Reshaping a minibinder against GDP-mannose pyrophosphatase

A tryptophan on one of the target's strands gave this site its character, offering both a broad ring to lean on and backbone atoms for hydrogen bonding. Around it lay a second tryptophan, several arginines, and a helix mixing glutamates with greasy side chains. The target was GDP-mannose pyrophosphatase from Pseudomonadota, and the binder had 65 residues. All structures and binding effects described here came from computer prediction, not laboratory measurement.

Target sequence: MLSRSVVFENTVFSVFADHIADNSGHQVERYLSVLPKYLVDDSIAGVAVIPVANERIGLIRIFRHPVGRWSWEAIKGHVEPDENIQAAAVRELQEEAGFSVLPDALLDLGFTAPEAGVIKARTRLFAVDVEQSAARTVAGELGHGEMVFYSRGEIEMLIAEGEIEDASTLVLLFKYWFQQHERP

Starting binder: MTEEDLEELGRLDAEFAAARARYSQPGLSEEERERAFMEVLAADKRFNAKYRELLRKQREERRRQ

The predicted pose of the binder on its target:
């Protein structure tokens, strides 16, 4: 990196225009880079979590302004300052759906990078067994819909019909089902 | 976006919420849950289709200005 300028920032992200050169000496004067303000291990900006009850998976309905539509997603959130990854997942489960779980109950499903060419960030992926009756609807509906527990076949149909488009959610579902297939 | 458009979105959202509520009822047979799920899917698609239509109209109006 030859130089960097800040073109926008808020409390969550900094956006840069980077002057960079490739291995052949070709230069890009204003390469767009987005860095989260807070990273764990210099790479992890967030978590995504699916609660699982009786082989059904809880998804929430979320509106995403940049895409301009509602879709079904895992519970997702940014890590906070001085927060480890498991703590972030536990906090998001409580905040978004009212589940109280221990960090040791989380099944770690690895990572995904939602937009590696632009955003320096990975998302850590988890699943956790819960009691469906423990779910609660967040009062006031602050940009979030109710959680609904779907079977795998129903989720596959939602995917086929384009009602789940979130990349982190799709990767998480795939990794969960793949790992469940491998378990004795 | 007209008042009629907003009223239609509201109606579609209410239909979607009602479909989710029926799907989430305890004690449904497997067949009843399958039917209720298909209603959730259909209501979800109708809402998103209308919403996308209105966003397209809004973008076209902004281009004319």
């Amino acid at each position: 990196m030859l130089s960097r300028s800040v073109v926008f920032e808020n409390t969550v992200f900094s956006v840069f225009a980077d002057h960079i050169a490739d291995n052949s000496g070709h230069q890009v004067e204003r390469y767009l880079s987005v860095l989260p303000k807070y990273l764990v291990d210099d790479s992890i900006a967030g978590v995504a979590v699916i609660p699982v009850a009786n082989e059904r998976i809880g998804l929430i309905r979320i509106f995403r302004h940049p895409v301009g539509r509602w879709s079904w997603e895992a519970i997702k959130g940014h890590v906070e300052p001085d927060e480890n990854i498991q703590a972030a997942a536990v906090r998001e489960l409580q905040e978004e759906a009212g589940f109280s779980v221990l960090p040791d109950a989380l099944l770690d499903l690895g990572f995904t990078a939602p937009e590696a060419g632009v955003i320096k960030a990975r998302t850590r992926l988890f699943a956790v067994d819960v009691e469906q009756s423990a779910a609660r609807t967040v009062a006031g509906e602050l940009g979030h819909g109710e959680m609904v527990f779907y079977s795998r076949g129903e989720i596959e149909m939602l995917i086929a019909e384009g009602e789940i488009e979130d990349a982190s959610t799709l990767v998480l579902l795939f990794k969960y089902w793949f790992q469940q297939h491998e378990r004795p | 976006m007209t008042e009629e458009d907003l009223e239609e979105l509201g109606r579609l959202d209410a239909e979607f919420a009602a479909a989710r509520a029926r799907y989430s009822q305890p004690g449904l047979s497997e067949e009843e849950r399958e039917r209720a799920f298909m209603e959730v899917l259909a209501a979800d698609k109708r809402f998103n289709a209308k919403y996308r239509e209105l966003l397209r109209k809004q973008r076209e109006e902004r281009r004319r200005q």

The binder's first helix presented Phe16, Arg20 and Tyr23, while its second laid Phe37, Met38 and Leu41 against the target's helix and ran on past target Trp70. Each mutant was made from the best design so far and compared with it.

As for Arg33 to Lys with Arg52 to Glu, the binder was predicted to bind about as well as before. Both sat on the second helix. Lys33 lost the packing against target Arg56 but remained a like charge beside it, while Glu52 turned a repulsion with target Arg69 into a salt bridge. The effects may have cancelled, or both may have been small. The starting design was kept.

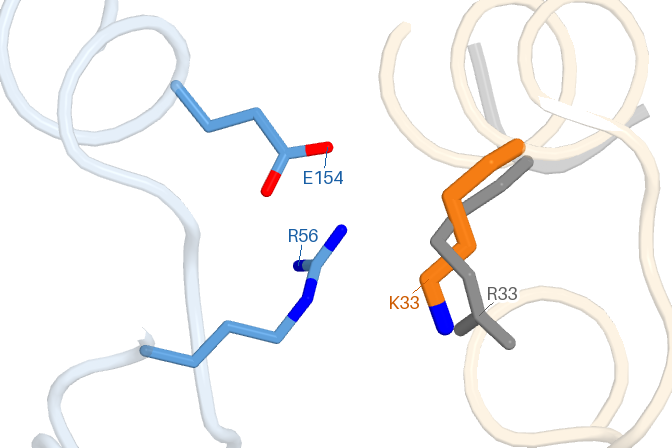
Arg33 to Lys near target Arg56 and Glu154, with the old side chain gray, the new one orange and target residues blue. Only one of the repeated predictions is pictured each time, with dashes for its possible hydrogen bonds; some don't hold up in repeat predictions, and the text doesn't count them.

For Phe16 to Leu with Asn48 to Met, predicted binding moved downward. Phe16 had rested on target Arg61 and Trp72, and Asn48 had hydrogen bonded to the backbone of target Trp70. Leucine lacks a flat ring and methionine lacks an amide, so either loss could have mattered. The mutant had no reliable placement and was dropped.

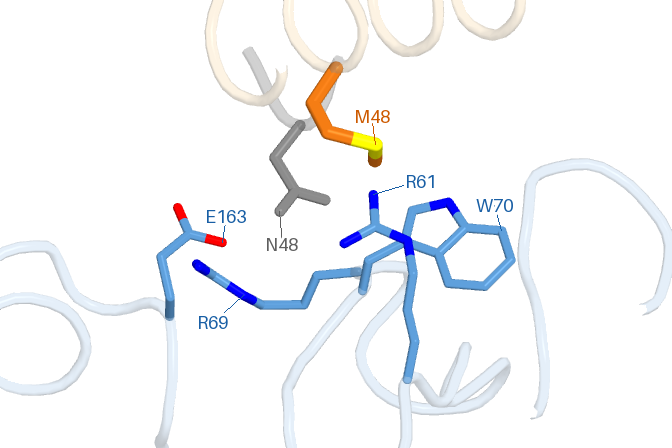
Asn48 to Met, shown with target Arg61, Arg69, Trp70 and Glu163.

Carrying Ser24 to Val and Asp44 to Asn, the modelled complex appeared far more stable than the best design so far. Asp44, on the second helix, had formed a salt bridge with target Arg61 and a hydrogen bond to Trp72, but lay close to negative Glu163. Neutral Asn44 hydrogen bonded to Arg61, Glu163 and the Trp70 backbone. Binder Arg20 also shifted from target Trp72 to Val148 and the Met147 backbone.

Ser24 had only grazed target Val148 and Val24 made no lasting contact, so the amide, which can donate and accept hydrogen bonds between opposite charges, was the likelier cause, though it was not tested alone. Both changes were carried forward.

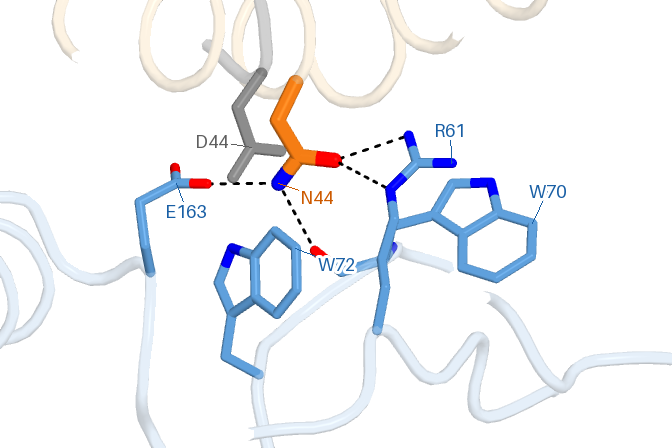
Asp44 to Asn among target Arg61, Trp70, Trp72 and Glu163.

The mutant with Arg20 to Leu, Phe37 to Val, Leu41 to Val and Asn48 to Arg was predicted to fall far short of the best design so far. Arg20 had paired with target Glu146, Phe37 had covered Tyr150, Glu154, Met157 and Leu158, and Leu41 had lain on Met157, Glu161 and Glu163. The valines shrank this nonpolar core, and Arg48 brought a positive charge to a position beside target Arg69. No dependable pose emerged, and no single change could be blamed.

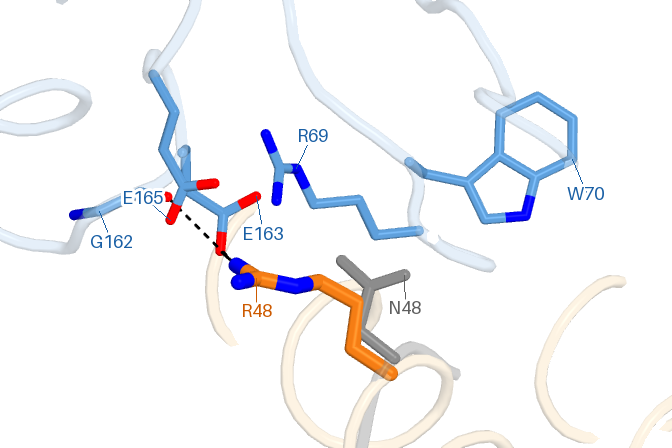
Asn48 to Arg, shown with target Arg69, Trp70, Gly162, Glu163 and Glu165.

Introduced together, Phe16 to Asp and Lys45 to Asn were a large setback for predicted binding. Asp16 gained a salt bridge with target Arg61 but gave up the ring's packing on Arg61 and Trp72. Lys45 had formed salt bridges with target Glu161 and Glu163, which the shorter, neutral asparagine scarcely reached. Binder Arg20 also left the Met147 backbone and moved beside the like charge of Arg61. The new ion pair apparently could not repay these losses.

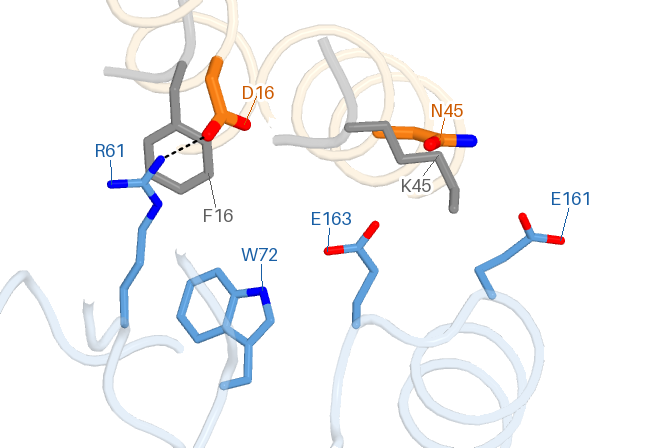
Lys45 to Asn and Phe16 to Asp, with target Arg61, Trp72, Glu161 and Glu163.

With Phe37 to Arg and Asn48 to Gln, binding was expected to be much poorer. Arginine put a charge where a ring had covered target Met157 and Leu158. Glutamine kept the amide but lengthened its reach, which may have spoiled the bond to the target's Trp70 backbone. Without a trustworthy pose, both explanations remained inferences.

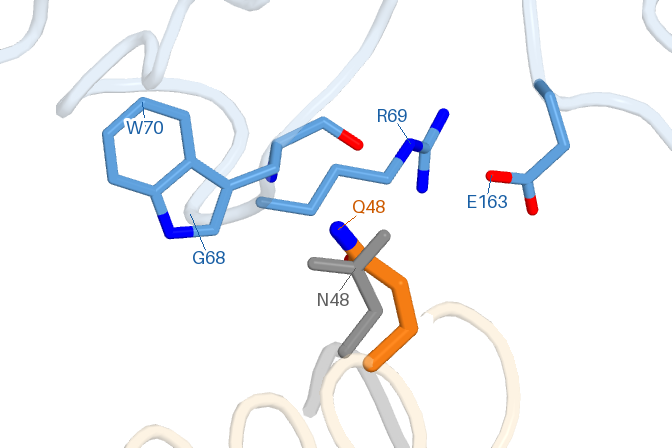
Asn48 to Gln laid onto the earlier design's pose, beside target Gly68, Arg69, Trp70 and Glu163.

As for Leu41 to Ala with Tyr51 to Pro, the binder ended up with far weaker predicted binding. Alanine removed most of the side chain that had met target Met157 and Glu161. Tyr51 had rested on target Phe63 and Gly68, and proline, unable to donate a backbone hydrogen bond, may also have disturbed the second helix. The binder's position was left uncertain.

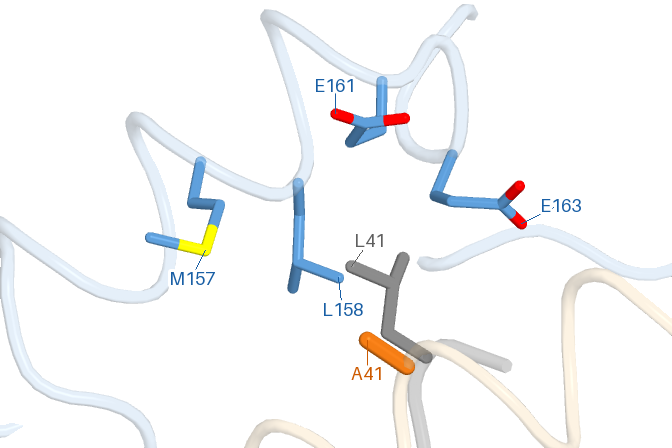
Leu41 to Ala, shown with target Met157, Leu158, Glu161 and Glu163.

For Leu41 to Ile with Asn48 to Asp, predicted binding went sharply downward, with no convincing pose. Both changes preserved size. Isoleucine, however, branches nearer the backbone and may have fitted target Met157 less well, while aspartate cannot donate a hydrogen bond as Asn48 may have done to target Trp70.

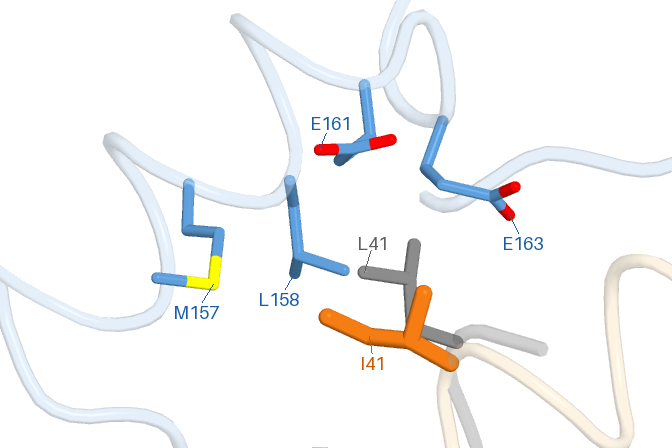
Leu41 to Ile, shown with target Met157, Leu158, Glu161 and Glu163.

Carrying Tyr23 to Glu and Leu41 to Lys, the complex appeared far less stable in the model and had no settled arrangement. Tyr23 had packed on target Val148, Tyr150 and Glu154, and hydrogen bonded to Arg56, Glu154 and the Phe149 backbone. Both changes put charges on partly greasy surfaces, plausibly at a cost that nearby opposite charges could not offset.

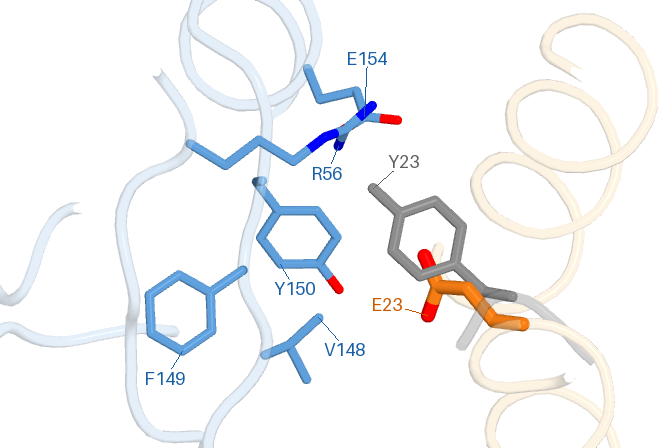
Tyr23 to Glu, shown with target Arg56, Val148, Phe149, Tyr150 and Glu154.

The mutant with Arg20 to Ile and Tyr23 to Phe greatly underperformed the best design so far in predicted binding. Isoleucine could not reproduce the side chain bonds of Arg20 to target Glu146 and the Met147 backbone, and phenylalanine lacked the hydroxyl of Tyr23. The first helix thus lost polar groups at neighbouring positions, but with no reliable pose their shares were unknown.

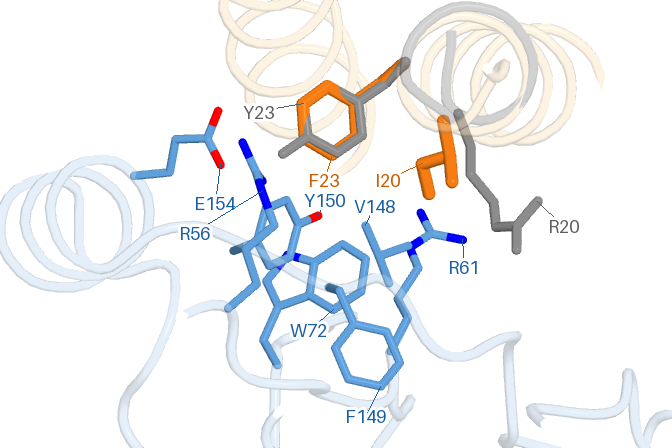
Tyr23 to Phe and Arg20 to Ile laid onto the earlier design's pose, with target Arg56, Arg61, Trp72, Val148, Phe149, Tyr150 and Glu154.

Introduced into this binder, Tyr23 to Trp and Asn48 to Leu were a major predicted setback. The larger ring may have crowded target Val148 and Tyr150, and leucine offered no side chain hydrogen bond to the Trp70 backbone. The mutant could not be placed with confidence, and the design with Val24 and Asn44 remained the best so far.

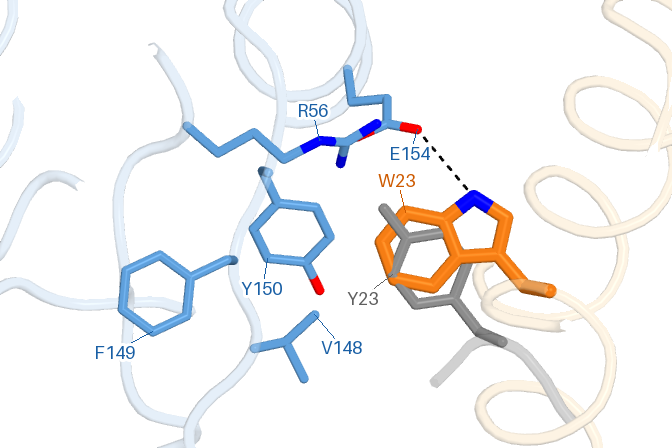
Tyr23 to Trp, shown with target Arg56, Val148, Phe149, Tyr150 and Glu154.

With Tyr23 to Leu and Leu55 to Gln, binding was expected to be better. Leu23 gave up all the tyrosine's hydrogen bonds and only brushed target Val148 and Tyr150. Binder Arg33, however, now bonded to the Phe149 backbone and formed a salt bridge with Glu154, suggesting that the smaller residue let it take over those partners. Position 55, late in the second helix, went from no lasting contact to a light touch on target Gly68. Both changes were kept.

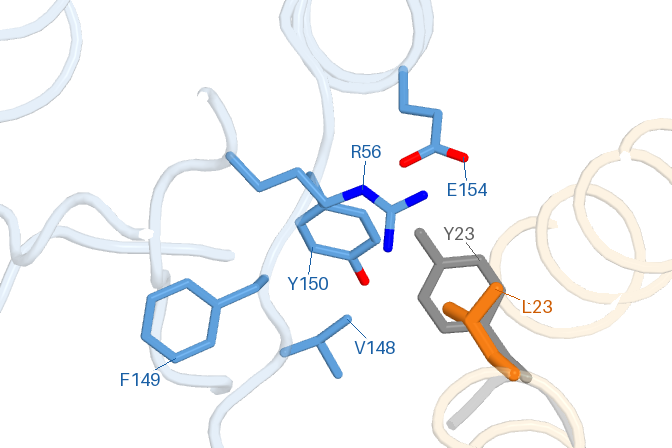
Tyr23 to Leu, shown with target Arg56, Val148, Phe149, Tyr150 and Glu154.

As for Asp13 to Glu, Arg20 to His, Phe47 to Val and Tyr51 to Leu, the binder ended up binding better in the prediction. The longer Glu13 kept the salt bridge to target Arg61 and added a hydrogen bond to Trp70. His20 let go of target Val148 but still packed on Glu146 and bonded to the Met147 backbone. Val47 largely withdrew from target Trp70, and Leu51 kept Phe63 but not Gly68.

Elsewhere, binder Phe16 reached target Glu146, Leu23 settled on Val148, and Gln55 bonded to the Gly68 backbone. The smaller side chains may have allowed a better seating, although no one change could take the credit. All four were carried forward.

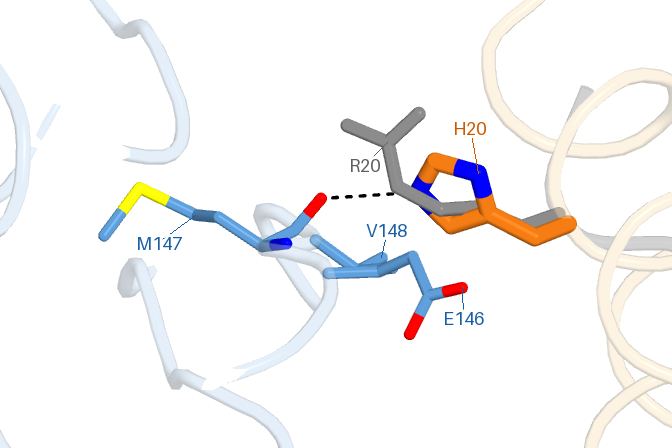
Arg20 to His beside target Glu146, Met147 and Val148.

For Arg33 to Gln with Gln55 to Leu, predicted binding moved downward. Gln33 escaped the like charge of target Arg56 and kept a hydrogen bond to Glu154, but lost the salt bridge and the bond to the Phe149 backbone. Leu55 could only skim target Gly68. Those polar links seemed to be worth more than the relief of repulsion, and the mutant was dropped.

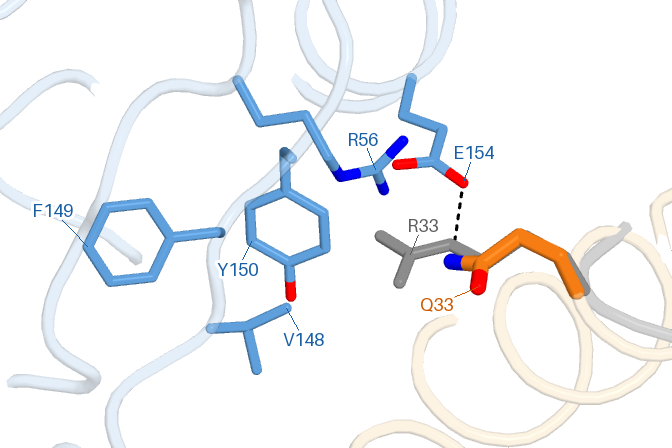
Arg33 to Gln, shown with target Arg56, Val148, Phe149, Tyr150 and Glu154.

Carrying Glu13 to Lys, Val40 to Ala, Leu41 to Glu and Leu51 to Tyr, the modelled complex appeared less stable than the best design so far. Lys13 lost target Arg61 and Trp70, and Ala40 lost faint contacts with Trp72 and Tyr150. Glu41 traded nonpolar packing for a like charge beside target Glu161, while binder Asn44 and Lys45 lost their bonds to the target's backbone. Tyr51 added packing on target Trp70, apparently too little to compensate.

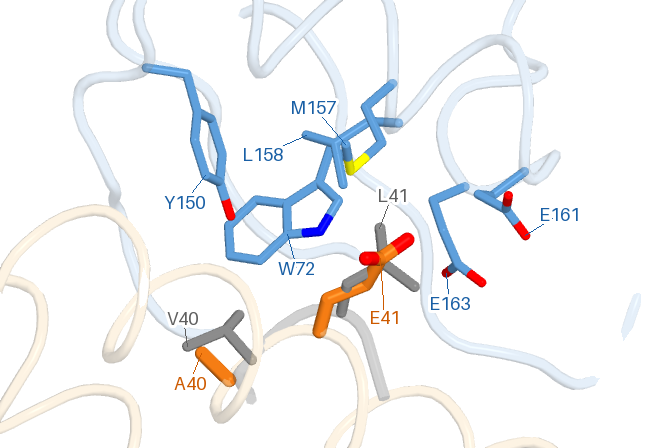
Leu41 to Glu and Val40 to Ala, with target Trp72, Tyr150, Met157, Leu158, Glu161 and Glu163.

The mutant with Phe37 to Tyr, Met38 to Leu, Asn44 to Ser and Lys45 to Glu was predicted to bind far worse and had no dependable pose. It added a hydroxyl to the core ring and reshaped a contact with target Met157. Serine was probably too short to span the partners of Asn44, and Glu45 reversed the charge facing target Glu161. Any of these could have contributed.

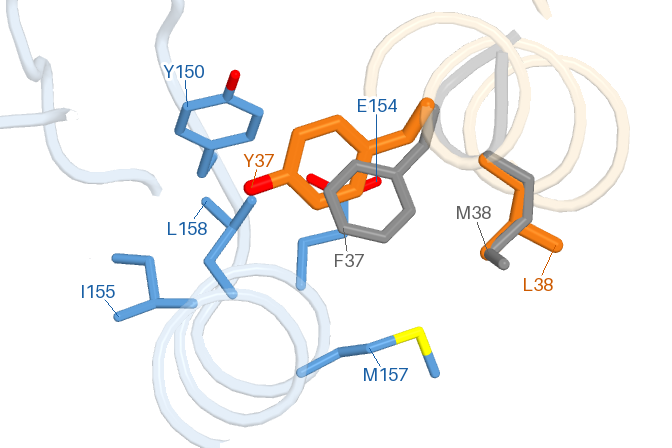
Phe37 to Tyr and Met38 to Leu laid onto the earlier design's pose, with target Tyr150, Glu154, Ile155, Met157 and Leu158.

The best design overall carried Glu13, His20, Leu23, Val24, Asn44, Val47, Leu51 and Gln55. Its interface was confidently modelled, and its predicted binding was far better than that of the start.

Final binder: MTEEDLEELGRLEAEFAAAHARLVQPGLSEEERERAFMEVLAANKRVNAKLRELQRKQREERRRQ

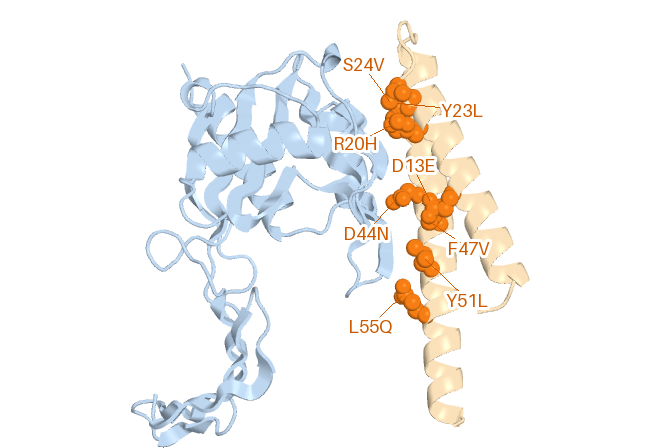
The whole final complex, with the target pale blue, the binder pale orange and side chains that differ from the start as orange spheres.

The predictions favored a nonpolar core of binder Phe37, Met38 and Leu41 around target Met157, with Phe16 on target Arg61 and Trp72. Leucine sufficed at binder positions 23 and 51, against target Val148 and Phe63. Around this packing they favored polar side chains that reach the target's backbone: His20 to Met147, Arg33 to Phe149, Asn44 and Asn48 to Trp70, and Gln55 to Gly68. Charges suited clear partners, with binder Glu13 facing target Arg61, Arg33 facing Glu154 and Lys45 facing Glu161, while a neutral amide suited position 44, between Arg61 and Glu163.

The predictions argued against shrinking or charging the core, putting acids beside target Glu161 or Glu163, and making binder position 20 purely nonpolar. Every mutant that replaced Phe16, Phe37, Leu41, Lys45 or Asn48 fared worse, though always alongside other changes, so keeping those residues was the favored course without any one being proven essential.